# Substitutions in an antibody Fv against a TonB C-terminal domain-containing protein

The target is a TonB C-terminal domain-containing protein from Chryseobacterium.

Target sequence: MKKLIVLVLLISFAKVFAQENAMPNKEIVSSNNNIYEEVDKMPEYPGGLNLFRKNFSQNFDISKINGSGTMKSEVQFVISKEGMITDITVTGNNRSMNKEMERTIKALSITRWKPAEIKGYPVKYKFRLPMTMNL

Starting Fv, numbered sequentially along each chain: VH: QVELVQSGAEVKKPGESLKISCKGSGYGESPYQYGWVRQAPGKGLEWMGIIDMKYDVTRYSPSFQGQVTISADKSISTAYLQWSSLKASDTAMYYCATQGPMMRDHSYWGQGTLVTVSS VL: DIALTQPASVSGSPGQSITISCTGTSSDLGSYNDVSWYQQHPGKAPKLMIYDVKKRPSGVSNRFSGSKSGNTASLTISGLQAEDEADYYCSSFVGTTQAHVFGGGTKLTVL

All structures here are computed, so every effect on binding is a prediction rather than a measurement.

## 1. Heavy-chain Y55V

The predicted verdict on heavy-chain Y55V is greatly reduced binding. In the starting design, our first template, this CDR-H2 tyrosine lies against target Ile88, Lys106 and Ser109. With valine, the Fv cannot be placed reliably on the target. A short, branched side chain probably cannot span the surface that the ring covers, and the tyrosine stays.

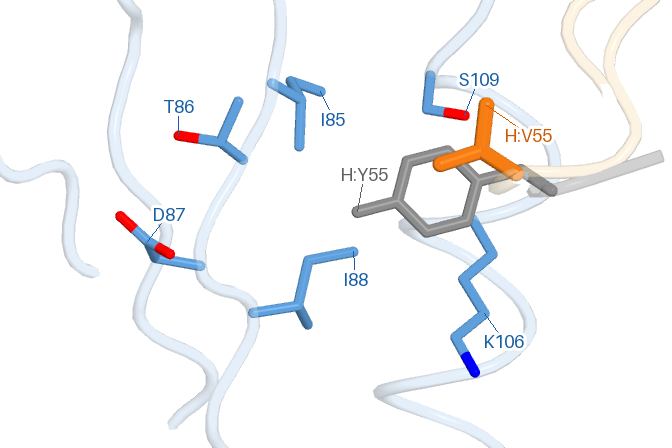
Heavy-chain Y55V laid onto the template's pose, with the old side chain gray, the new one orange and target residues, including Ile88, Lys106 and Ser109, blue. Here and below, any dashes link polar atoms that lie close in one sampled model; the text goes by what most predictions agree on, which may be fewer bonds.

## 2. Heavy-chain Q33L

Binding-wise, the heavy-chain Q33L mutant is predicted to be improved. Glutamine at this CDR-H1 position only grazes target Met84, whereas leucine nestles against both Met84 and Ile110. Those two side chains are hydrophobic, so they plausibly prefer leucine to a polar amide. Elsewhere, light-chain Phe93 picks up target Pro46, and light-chain Gln98 reaches target Asn55. This mutant becomes the template.

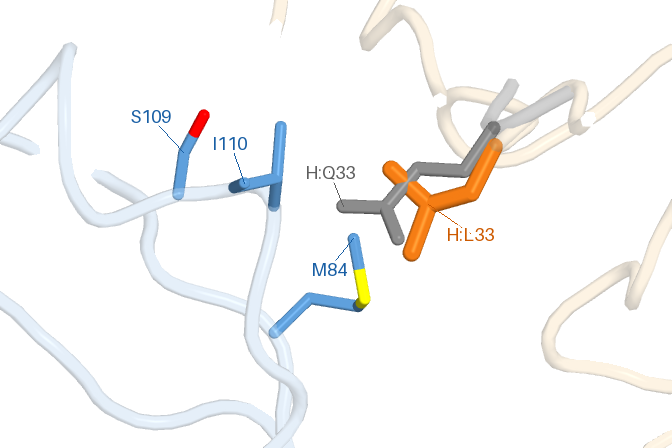
Heavy-chain Q33L beside target Met84, Ser109 and Ile110, with the old binder laid onto the new pose.

## 3. Heavy-chain P101R

Next comes heavy-chain P101R, and predicted binding worsens. The CDR-H3 proline rests against target Glu82. Arginine might seem a natural partner for that acid, but it finds no lasting contact, and the pose shifts. Heavy-chain Asp52 loses its hydrogen bond to target Ser109, heavy-chain Val57 leaves target Lys106, and light-chain Tyr32 trades target Gly47 for Arg112, Trp113 and Lys114. Proline may be holding the loop in a useful shape, and the template keeps it.

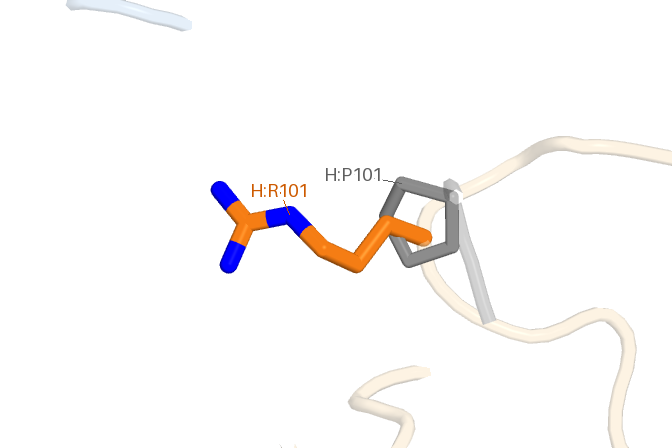
Heavy-chain P101R, with the old binder laid onto the new pose and no target residue near enough to draw.

## 4. Light-chain D52Q

With light-chain D52Q in place, modelled binding falls sharply. The CDR-L2 aspartate sits just within reach of target Lys114. The mutant docks differently, with glutamine only brushing target Glu82. Opposite charges attract even without close packing, so the acid may help orient the Fv. The substitution is dropped.

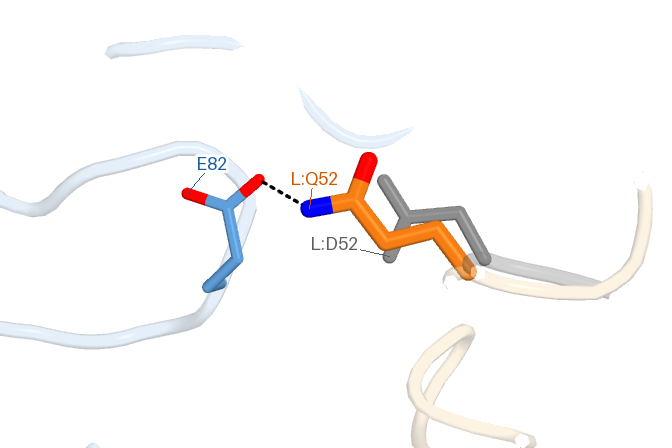
Light-chain D52Q near target Glu82, with the old binder laid onto the new pose.

## 5. Heavy-chain R59Y

According to the prediction, heavy-chain R59Y makes the binder much worse at holding the target. This CDR-H2 arginine leans on target Ile110, and the tyrosine mutant yields no dependable binding arrangement. A rigid ring may be a poor replacement for a long, flexible, charged side chain, although there are no new contacts to check that against. Arginine stays.

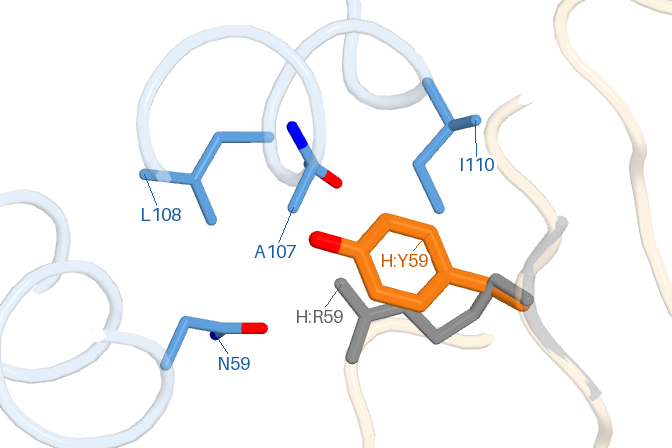
Heavy-chain R59Y laid onto the template's pose, with target Asn59, Ala107, Leu108 and Ile110.

## 6. Heavy-chain L33W

The computed verdict on heavy-chain L33W is reduced binding. Tryptophan meets target Met84 and Ile110 as leucine does, but the pose moves. Heavy-chain Arg59 gains a hydrogen bond to target Thr111, heavy-chain Pro101 reaches target Met84, and light-chain Tyr32 swaps target Gly47 for Arg112. Meanwhile, heavy-chain Asp52 loses its bond to target Ser109, and heavy-chain Val57 loses target Lys106. Taken with glutamine, this suggests a site suited to a hydrophobic residue of moderate size. Leucine remains.

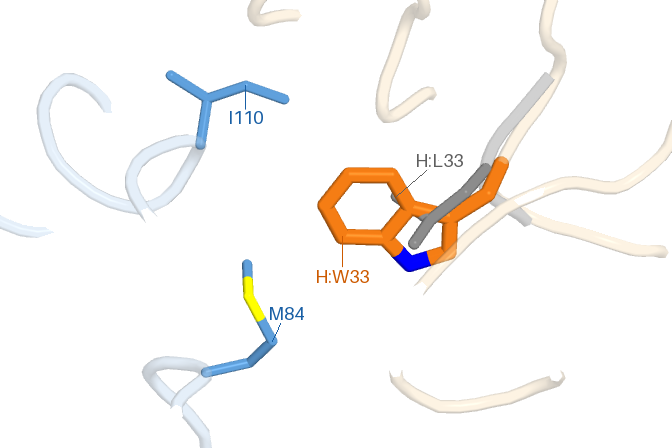
Heavy-chain L33W beside target Met84 and Ile110, with the old binder laid onto the new pose.

## 7. Heavy-chain R59N

In predicted binding, the heavy-chain R59N mutant is severely impaired. Asparagine still contacts target Ile110, but the Fv adopts a different pose, so touching that residue is apparently not enough. Both tyrosine and asparagine lack arginine's charge and flexible reach, and either property could be what matters. The template is unchanged.

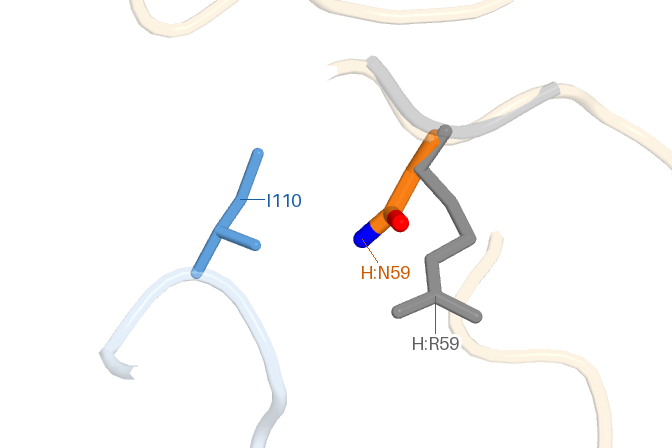
Heavy-chain R59N beside target Ile110, with the old binder laid onto the new pose.

## 8. Heavy-chain D52W

For heavy-chain D52W, the expected consequence is weaker binding. This CDR-H2 aspartate hydrogen-bonds to target Ser109. Tryptophan replaces that bond with packing across target Met84, Ser109 and Ile110. Heavy-chain Arg59 gains a hydrogen bond to target Thr111, but heavy-chain Val57 parts from target Lys106 and light-chain Gln98 from target Asn55. The broader contact seemingly fails to repay the loss of a well-placed polar one, and aspartate is kept.

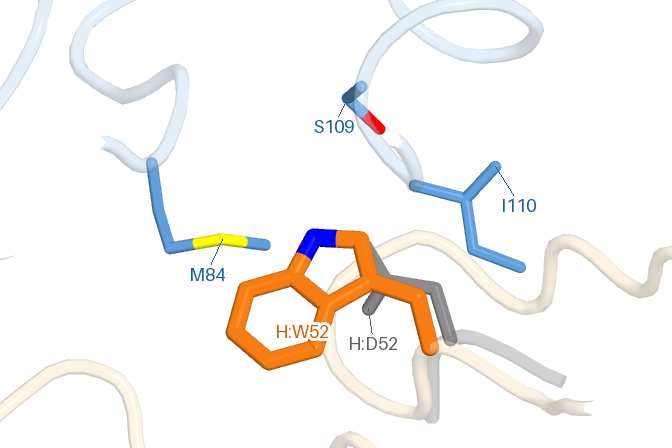
Heavy-chain D52W with target Met84, Ser109 and Ile110.

## 9. Heavy-chain H106F

With heavy-chain H106F in place, predicted binding rises markedly. Neither histidine nor phenylalanine at this CDR-H3 position keeps in contact with the target. The gain appears along the loop, where heavy-chain Met102 now forms a backbone-to-backbone hydrogen bond with target Glu82 and settles against Glu82 and Pro115. Light-chain Gln98 gives up target Asn55.

The effect is presumably indirect: the more hydrophobic ring may sit better within the Fv and steady CDR-H3 against the target. This mutant, which also carries heavy-chain Q33L, becomes the template.

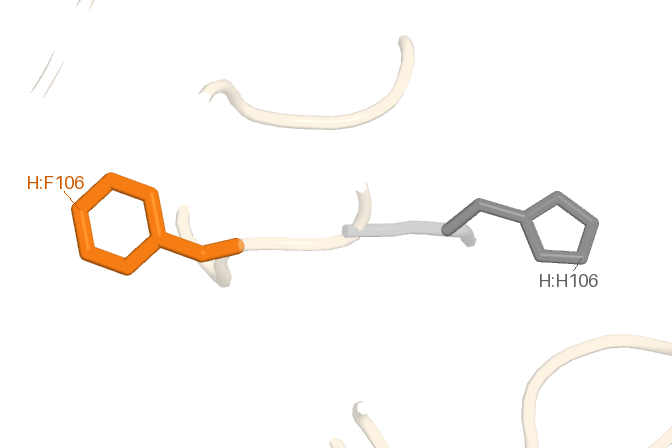
Heavy-chain H106F, with the old binder laid onto the new pose and no target residue near enough to draw.

## 10. Light-chain F93W

The prediction is that light-chain F93W leaves the binder much worse at holding the target. The CDR-L3 phenylalanine sits against target Pro46 and Thr111. Tryptophan keeps both and adds target Leu51, while heavy-chain Arg104 comes up against target Lys114. However, light-chain Thr96 loses target Leu51, light-chain Gly95 loses its backbone hydrogen bond to target Asn55, and heavy-chain Pro101 leaves target Glu82. The larger ring seems to gain contact at its neighbours' expense, and it is not kept.

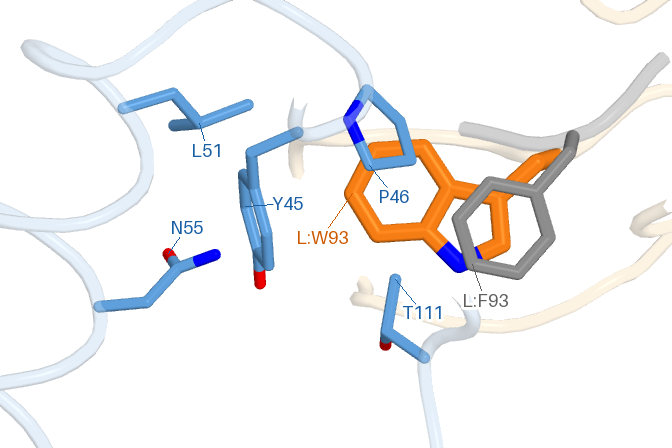
Light-chain F93W with target Tyr45, Pro46, Leu51, Asn55 and Thr111.

## 11. Light-chain D34S

The verdict on light-chain D34S is reduced binding, as modelled. The CDR-L1 aspartate only skims target Pro46 and Lys114, and serine makes no persistent contact. Light-chain Lys55 now lies near the likewise positive target Lys114, and heavy-chain Arg104 loses its hydrogen bond to the backbone of target Arg112. The acid may be offsetting this cluster of positive charges. It stays in the template.

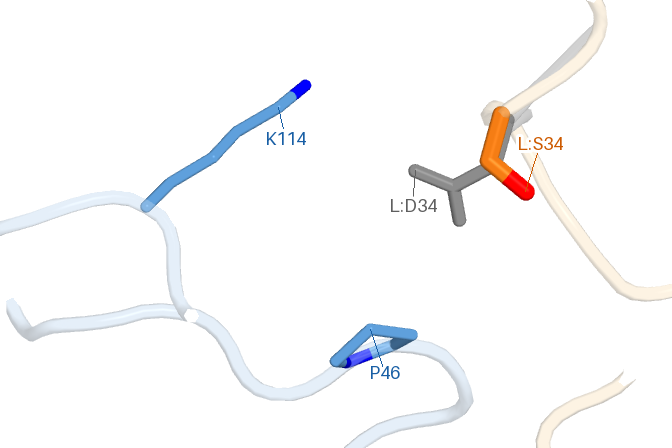
Light-chain D34S with target Pro46 and Lys114.

## 12. Light-chain D34G

Binding-wise, the light-chain D34G mutant is predicted to be badly impaired. Glycine loses the aspartate's faint contacts with target Pro46 and Lys114. Heavy-chain Pro101 and Met102 both come away from target Glu82, and the backbone hydrogen bond goes too. New contacts from heavy-chain Arg104 to target Lys114 and from light-chain Gln98 to target Asn55 do not compensate. Glycine removes the charge, as serine does, and may also loosen the loop. The template stands.

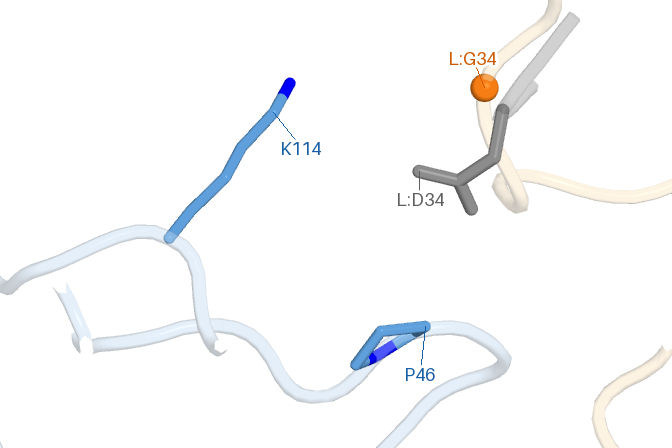
Light-chain D34G with target Pro46 and Lys114.

## 13. Light-chain F93V

Turning to light-chain F93V, computed binding worsens greatly. Valine holds neither target Pro46 nor Thr111, and heavy-chain Pro101 and Met102 again lose target Glu82. Other contacts form, including a backbone hydrogen bond from heavy-chain Gly100 to target Arg112 and packing between light-chain Gln98 and target Tyr45. With valine apparently too small and tryptophan too large, phenylalanine looks like a close fit, and it is retained.

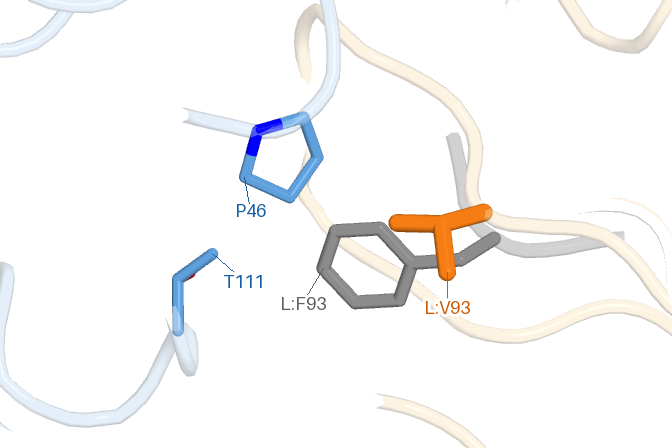
Light-chain F93V with target Pro46 and Thr111.

## 14. Light-chain D34P

With light-chain D34P in place, predicted binding falls steeply. Proline makes firmer contact with target Pro46 than aspartate does, light-chain Tyr32 gains target Glu44 and Gly48, and light-chain Gln98 regains target Asn55. Yet heavy-chain Pro101 leaves target Glu82, and heavy-chain Met102 loses both its backbone bond to that residue and its contact with target Pro115. All three replacements remove the acid, and the larger penalties for glycine and proline suggest that backbone shape matters too. Aspartate stays.

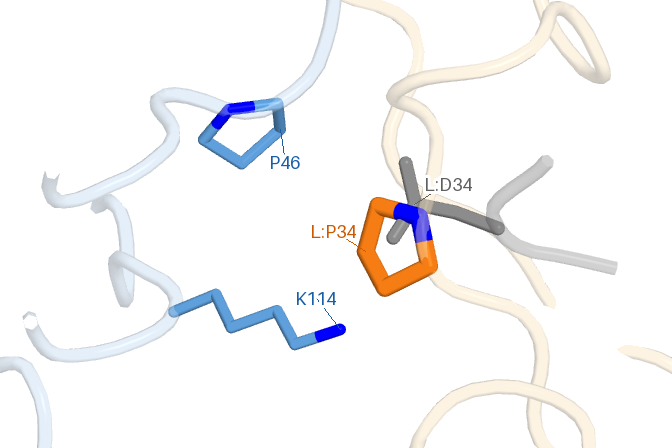
Light-chain D34P with target Pro46 and Lys114.

## The resulting design and what the target wants

The best design carries heavy-chain Q33L and H106F. It is predicted to bind far better than the starting Fv, and its interface is modelled with confidence.

Final sequence: VH: QVELVQSGAEVKKPGESLKISCKGSGYGESPYLYGWVRQAPGKGLEWMGIIDMKYDVTRYSPSFQGQVTISADKSISTAYLQWSSLKASDTAMYYCATQGPMMRDFSYWGQGTLVTVSS VL: DIALTQPASVSGSPGQSITISCTGTSSDLGSYNDVSWYQQHPGKAPKLMIYDVKKRPSGVSNRFSGSKSGNTASLTISGLQAEDEADYYCSSFVGTTQAHVFGGGTKLTVL

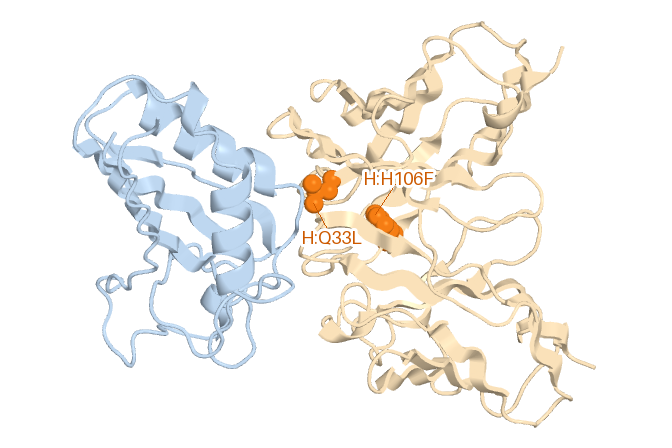
The whole final complex, with the target pale blue, the binder pale orange and the side chains from heavy-chain Q33L and H106F as orange spheres.

The predictions favor well-fitted hydrophobic packing around target Met84 and Ile110. Leucine is the best of the residues tried at heavy-chain position 33 and rests on target Met84 in the final model, while heavy-chain Ile50, Val57 and Arg59 surround target Ile110. Nearby, the favored residues are a small acid at heavy-chain position 52, bonded to target Ser109, and a long arginine at position 59. Heavy-chain Tyr55 supplies both a broad ring and a hydrogen bond to the backbone of target Ile85.

In CDR-H3, they favor a loop that holds heavy-chain Pro101 and Met102 against target Glu82, apparently helped from outside the interface by heavy-chain Phe106. Heavy-chain Gln99, Met103 and Arg104 also hydrogen-bond to target Arg112, although no mutant tests those positions.

On the light chain, they favor a single aromatic ring at position 93, against target Pro46 and Thr111, and aspartates at positions 34 and 52. Light-chain Asp52 forms a salt bridge with target Lys114 in the final model.

The predictions argue against shrinking the contacting aromatics, removing the acids near target Lys114, or replacing heavy-chain Pro101 with arginine. They also disfavor tryptophan at all three positions tried, where added bulk comes with lost contacts elsewhere in the interface.